Designing a minibinder against molybdenum-pterin-binding protein 2

The target was bacterial molybdenum-pterin-binding protein 2. Its site consisted mainly of beta strands and neighbouring loops, with a little helix alongside.

Target sequence: MKTSLRNHLKGKIVNIIRGQVVSEIEIETAAGTVASMITTHSLDHLEFKVGDSALAVVKATEVGVEKP

Starting minibinder, 79 residues: SNNIRFLFFPVADDDPDLTLEEKLIVLEDMAEKYKEISARTDDKAQLRIMKSQLKDYVDEVKAAAGGSVDFSYYDRVLQ

This is the structural model for those sequences.
């Protein structure tokens, strides 16, 4: 199985907004704050906490390019 | 604390065993977040990415529902 090309943005978790099924993790990176919506099951399984180092993973196909 | 520059929805990749009911909850939450962000920013690139991700998940959940659920609300959100 081929994996899609992905971009990895190093950062620190600065906020977690827990929902019943879906949770939001906010990661402060050099490129700005990146938010990811994951399942609350995954949040608990991976034991993410505010203050943790984390990688925001972005599929290359989800990155747009515009001129300012 | 909530000046979000980028929002991504990797939900389907995180837990492929969600029930249809759980998928509908996820979809509702994604749509609500999209509406919230669109009301407070005019970053067209961010909104286009969020809209595309929402549309993709709507299509996935439609396929899983097999015609048993009305998705017209999401058609309006995605206008």
């Amino acid at each position: 199985m081929k994996t899609s090309l992905r971009n990895h943005l190093k950062g620190k978790i600065v906020n977690i907004i827990r929902g019943q099924v879906v949770s939001e993790i906010e990661i402060e990176t050099a490129a700005g704050t990146v938010a990811s919506m994951i399942t609350t099951h995954s949040l608990d399984h991976l034991e993410f906490k505010v203050g943790d180092s984390a990688l925001a993973v972005v599929k290359a196909t989800e990155v747009g390019v515009e001129k300012p | 604390s909530n000046n979000i520059r980028f929002l991504f929805f990797p939900v389907a990749d995180d837990d492929p065993d969600l029930t249809l009911e759980e998928k509908l909850i996820v979809l509702e939450d994604m749509a609500e977040k999209y509406k919230e962000i669109s009301a407070r920013t005019d970053d067209k690139a961010q909104l286009r990415i969020m809209k595309s991700q929402l549309k993709d998940y709507v299509d996935e959940v439609k396929a899983a529902a097999g015609g048993s659920v009305d998705f017209s609300y999401y058609d309006r959100v995605l206008q």

All structures and changes in binding here were predicted, not measured. A script chose the substitutions, always in the binder, and made each mutant from the best design so far.

The first mutant had R to T at position 5, in a loop, and A to Y at position 45, in helix 2. The start had no reliable docking position, so its residues had no assignable contacts. This binder was predicted to perform like the start and was not kept. T5 lay against target G32 and made a backbone hydrogen bond with T33, while Y45 bonded to the target's G64 backbone, without evident benefit.

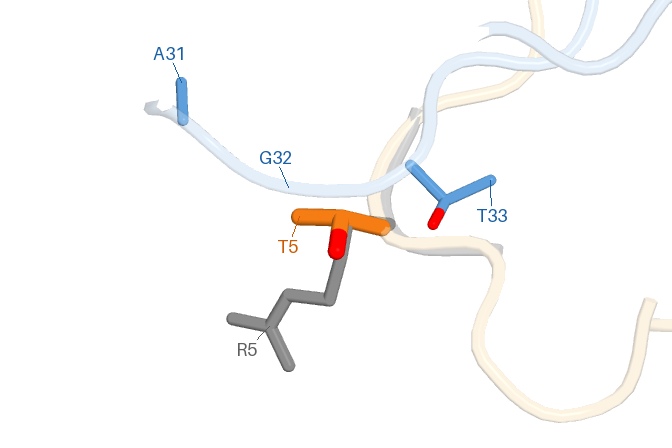
R to T at position 5 near target G32 and T33, with the old side chain gray, the new one orange and target residues blue. Only one of the repeated predictions is pictured each time, with dashes for its possible hydrogen bonds; a bond that most other predictions lack is treated as absent in the text.

Following L to G at position 7, in the strand, and V to A at loop position 11, the modelled complex showed impaired binding. No dependable pose emerged, though both substitutions removed hydrophobic surface that may have been useful.

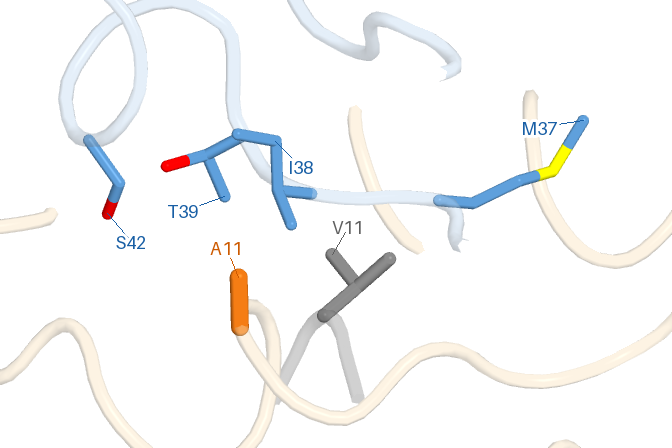
V to A at position 11, with target M37, I38 and T39.

Next came V to G at position 11 and D to I at position 15, both in that loop. The predicted consequence was weakened binding. Placement remained uncertain, so contacts could not explain it.

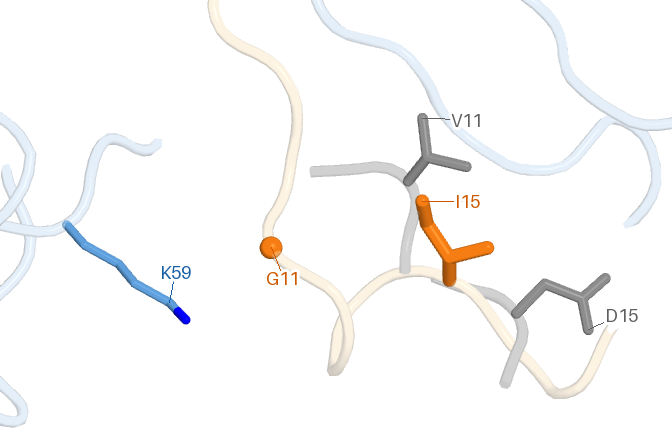
V to G at position 11 and D to I at position 15, with target K59 and the old binder overlaid on the new pose.

Consider P to N at loop position 10 with V to I at position 26, in helix 1. Together they left predicted binding about the same, so the start stayed. N10 hydrogen-bonded to target S36 and M37, and I26 rested on target V21 and V22, but these contacts brought no clear advantage.

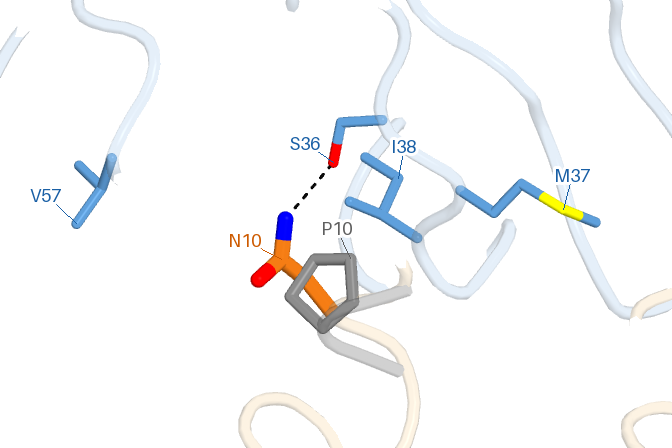
P to N at position 10, with target S36 and M37.

For L to R at position 7 and F to R at position 9, the prediction was a loss of affinity. There was no trustworthy pose, but two charges may have suited this hydrophobic stretch of binder strand poorly.

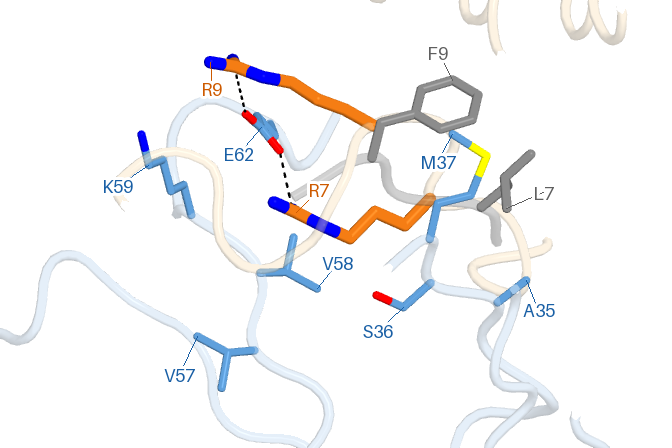
L to R at position 7 and F to R at position 9, with target A35, M37 and E62.

The binder bearing F to R at strand position 6 and R to K at position 48, in helix 2, was predicted to underperform the start. It also lacked a convincing pose. Losing the ring was the more drastic change, but neither substitution was tested alone.

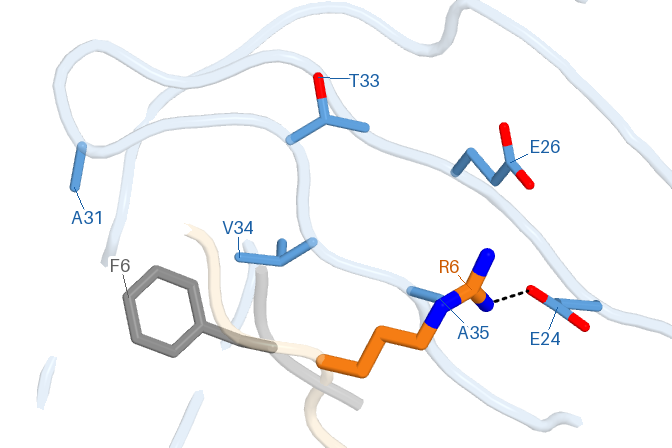
F to R at position 6, with target E24, E26 and V34.

After F to L at position 8 and P to Y at position 10, around the strand's end, computed binding was essentially unchanged. Docking stayed unresolved, leaving no contacts to interpret, and the start was retained.

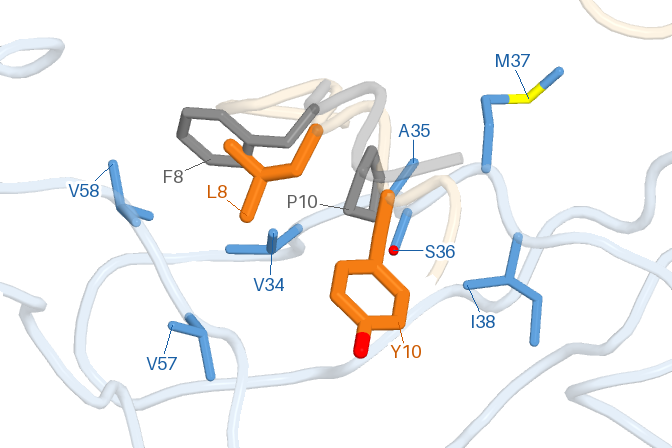
F to L at position 8 and P to Y at position 10, with target V34 through I38.

Another strand mutant combined L to F at position 7 with F to Q at position 8. The predicted result was strengthened binding, making this the best design so far. F7 sat against target E24, A35 and M37, and Q8 paired its backbone with target A35 and M37. The larger side chain at position 7 plausibly helped seat the strand, although the pair shared the credit.

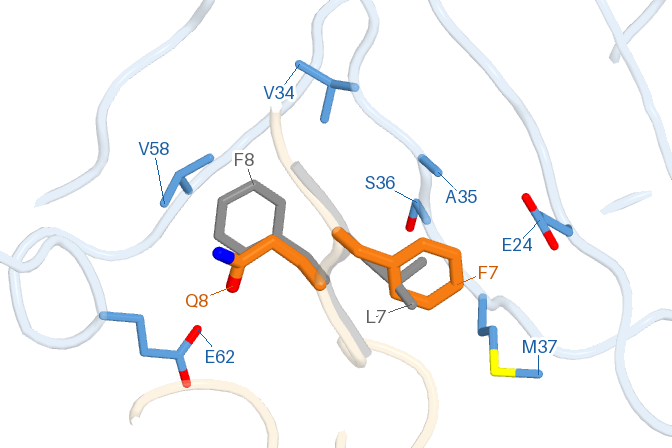
L to F at position 7 and F to Q at position 8, with target E24, A35 and M37.

Take L to H at loop position 18 and A to N at position 45. L18 had leaned on target T39, and A45 had grazed target E66. The pair hurt predicted binding badly, and the defined pose vanished. Polar replacements may have disturbed either contact, and asparagine also tends to destabilize helices.

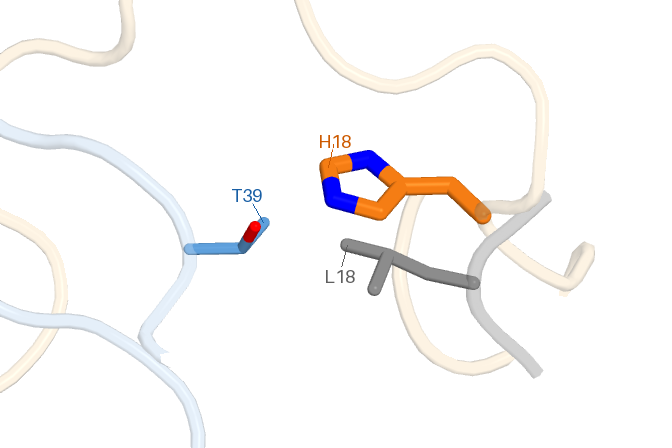
L to H at position 18, with target T39.

N to D at position 3 and R to E at position 5 altered a loop where N3 had brushed target T33 and R5 had contacted G32 and T33. The predicted outcome was lower affinity. The new residues kept those contacts, so the cause may have been added negative charge near a target surface carrying E24 and E26.

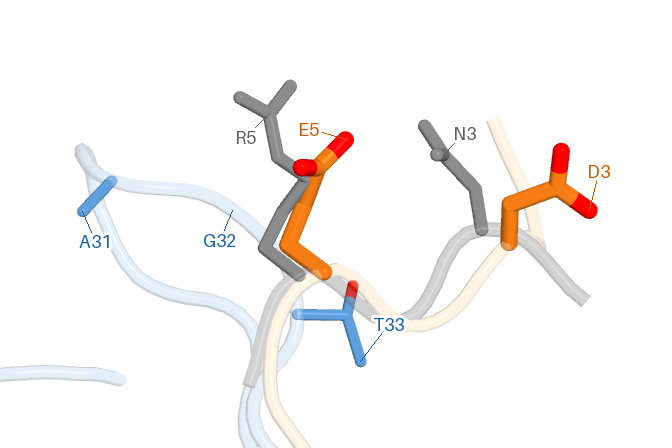
N to D at position 3 and R to E at position 5, with target A31, G32 and T33.

The next mutant had V to M at position 11 and K to A at position 44. V11 had bonded to the target's M37 backbone and touched I38 and T39, while K44, in helix 2, had just reached target E66. In the model, this binder underperformed the best design so far. Neither new residue held a contact, and binder D14 lost its hydrogen bonds to target T39 while D15 gained one. Methionine may have fitted poorly and shifted the loop.

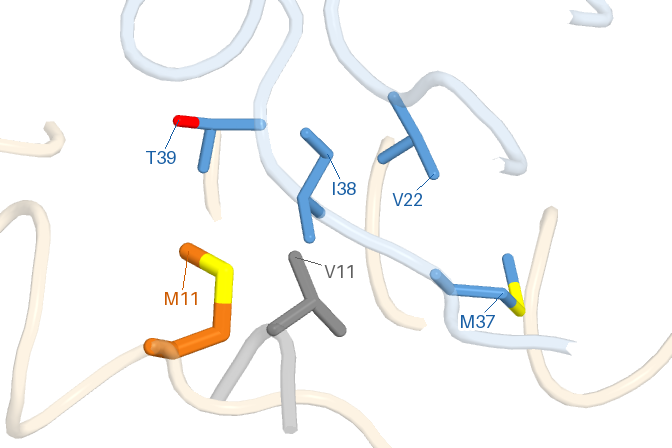
V to M at position 11, with target V22, M37, I38 and T39.

Then came Q to F at position 8 and P to N at position 10. Q8 had paired with target A35 and M37, and P10 had rested on S36 and M37. Afterwards the complex showed much the same predicted binding, and neither substitution was kept. F8 preserved the pairing and touched target V34, V58 and E62, while N10 bonded to S36 and M37. Contacts lost elsewhere, with target T39 and V21, perhaps offset these additions.

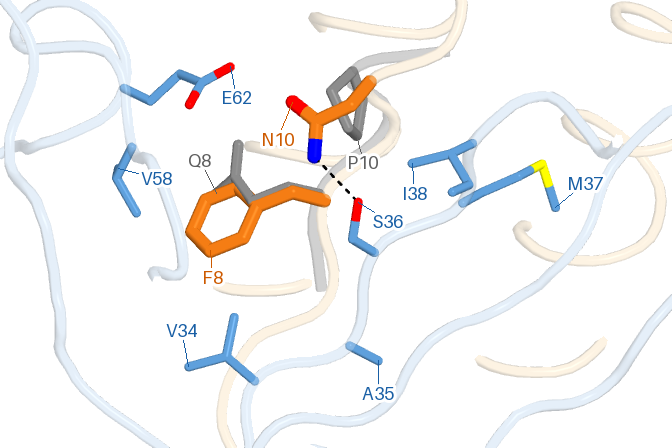
Q to F at position 8 and P to N at position 10, with target V34, S36, M37 and V58.

D to R at position 15 and L to N at position 18 replaced loop residues that had both touched target T39. The computed consequence was greatly weakened binding, with no credible pose. Both mutants making position 18 polar had fared very badly, suggesting that leucine mattered, though each carried a second substitution.

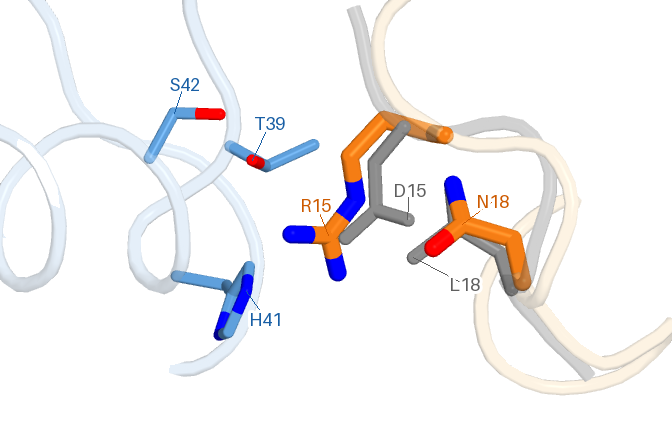
D to R at position 15 and L to N at position 18, overlaid on the earlier design's pose beside target T39, H41 and S42.

Now take V to A at position 26 and D to S at loop position 43. V26 had contacted target V22, while D43 had no lasting partner. The pair helped predicted binding greatly and was carried forward. A26 still touched V22, and S43 hydrogen-bonded to target E66. Binder V11 and D29 also reached target V22, and L18 moved from target T39 to V21. Alanine may have let helix 1 settle closer, and serine may have relieved repulsion from E66.

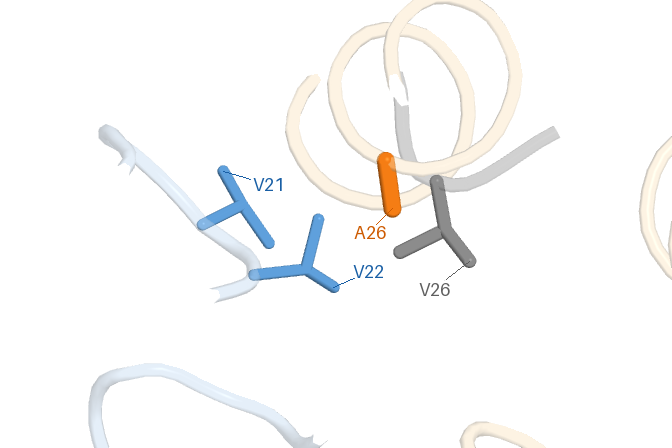
V to A at position 26, with target V21 and V22.

Q to F at position 8 returned, with K to P at position 44. The backbone of Q8 had bonded to target A35 and M37, and that of K44 to target E66. The prediction was no real change in affinity, so the mutant was set aside. F8 kept the pairing and added contact with target V34 and V58, while P44, lacking an amide hydrogen, only skimmed E66. The effects may have cancelled.

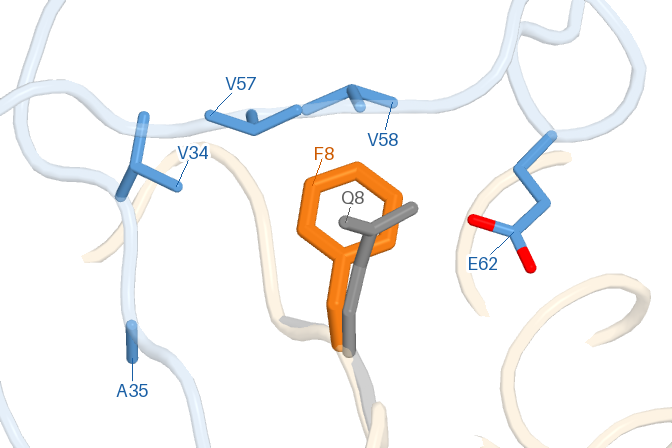
Q to F at position 8, with target V34, A35 and V58.

P to L at position 16 changed a loop residue with no stable contact, and I to N at position 49 changed a helix 2 residue lying on target E62 and V63. This binder was predicted to fall behind the best design so far. L16 found no partner. N49 bonded to the E62 backbone but lost V63, and binder Q53 lost its bond to E62. The new polar contact apparently could not replace hydrophobic packing.

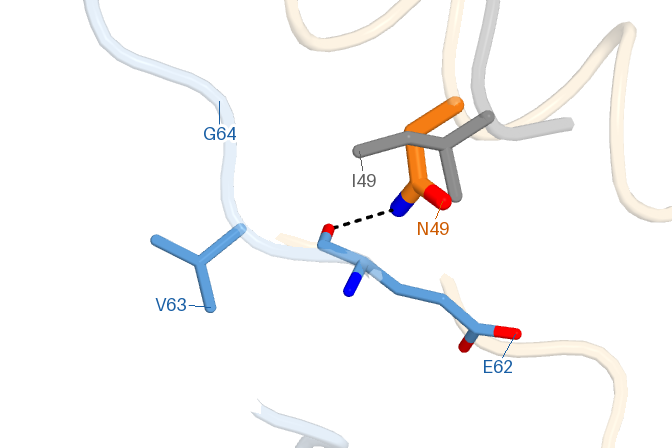
I to N at position 49, with target E62, V63 and G64.

P to N at position 10 was then paired with D to A at position 29, in helix 1. P10 had touched target M37, and D29 target V22. Following these substitutions, modelled binding improved, and both were kept. N10 hydrogen-bonded to target S36 and paired its backbone with M37, while A29 lightly touched V22 and M37. Binder Q8 gained a bond to target E62, and V11 settled against M37. Unlike proline, asparagine can donate a backbone hydrogen bond, but earlier mutants containing it were neutral, so removing charge beside target V22 may also have mattered.

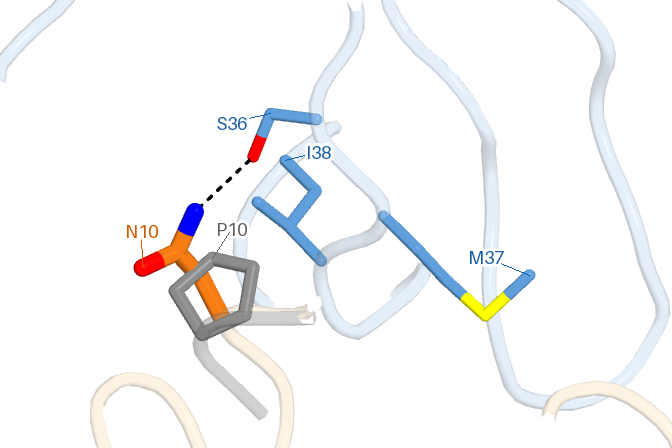
P to N at position 10, with target S36, M37 and I38.

F to V at position 7 and Q to M at position 53 removed the ring lying on target E24, A35 and M37 and the helix 2 amide bonded to target E62. The expected consequence was weaker binding. V7 reached only A35, M53 touched E62 without bonding, and binder V11 lost its packing on M37. Any of these losses could have contributed.

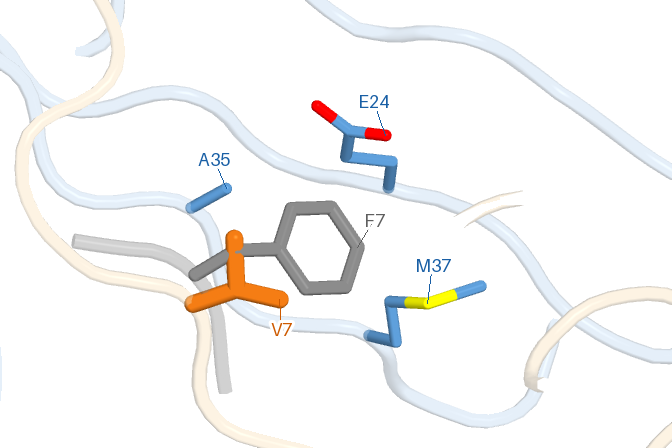
F to V at position 7, with target E24, A35 and M37.

The best design overall carried F7, Q8, N10, A26, A29 and S43. It was predicted to bind far better than the start, with a confidently modelled interface.

Final sequence: SNNIRFFQFNVADDDPDLTLEEKLIALEAMAEKYKEISARTDSKAQLRIMKSQLKDYVDEVKAAAGGSVDFSYYDRVLQ

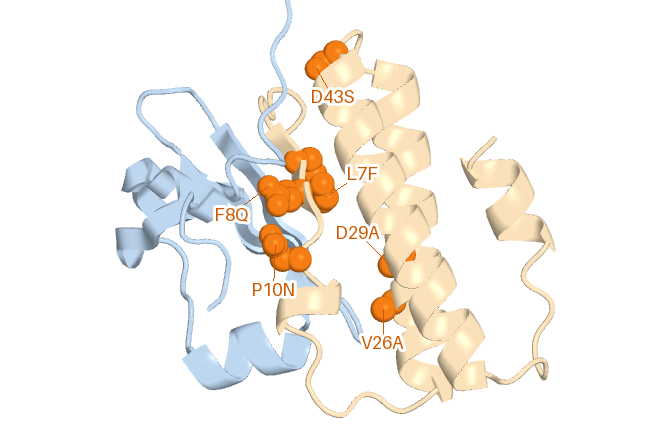
The final complex, with the target pale blue, the binder pale orange and side chains differing from the start as orange spheres.

The predictions favored a binder segment, positions 5 to 10, pairing its backbone with target T33, A35 and M37. Aromatic side chains accompanied it, with F6 on target V34 and V58, and F7 and F9 on M37. Position 8 accepted glutamine or phenylalanine, and asparagine at position 10 extended the hydrogen bonding.

Around target V21 and V22, the favored design had hydrophobic V11 and L18, with small, uncharged residues at positions 26 and 29. Along the target loop from E62 to E66, it had hydrophobic I49 and neutral hydrogen-bonding side chains at positions 43 and 53. Salt bridges joined binder D13 to target K59 and binder K33 to target E24, though neither was tested. Since substitutions came in pairs, the warnings are tentative: the predictions disfavored arginine in the strand, extra acidic residues at positions 3 and 5, shrinking position 7, replacing V11, and polar residues at positions 18 and 49.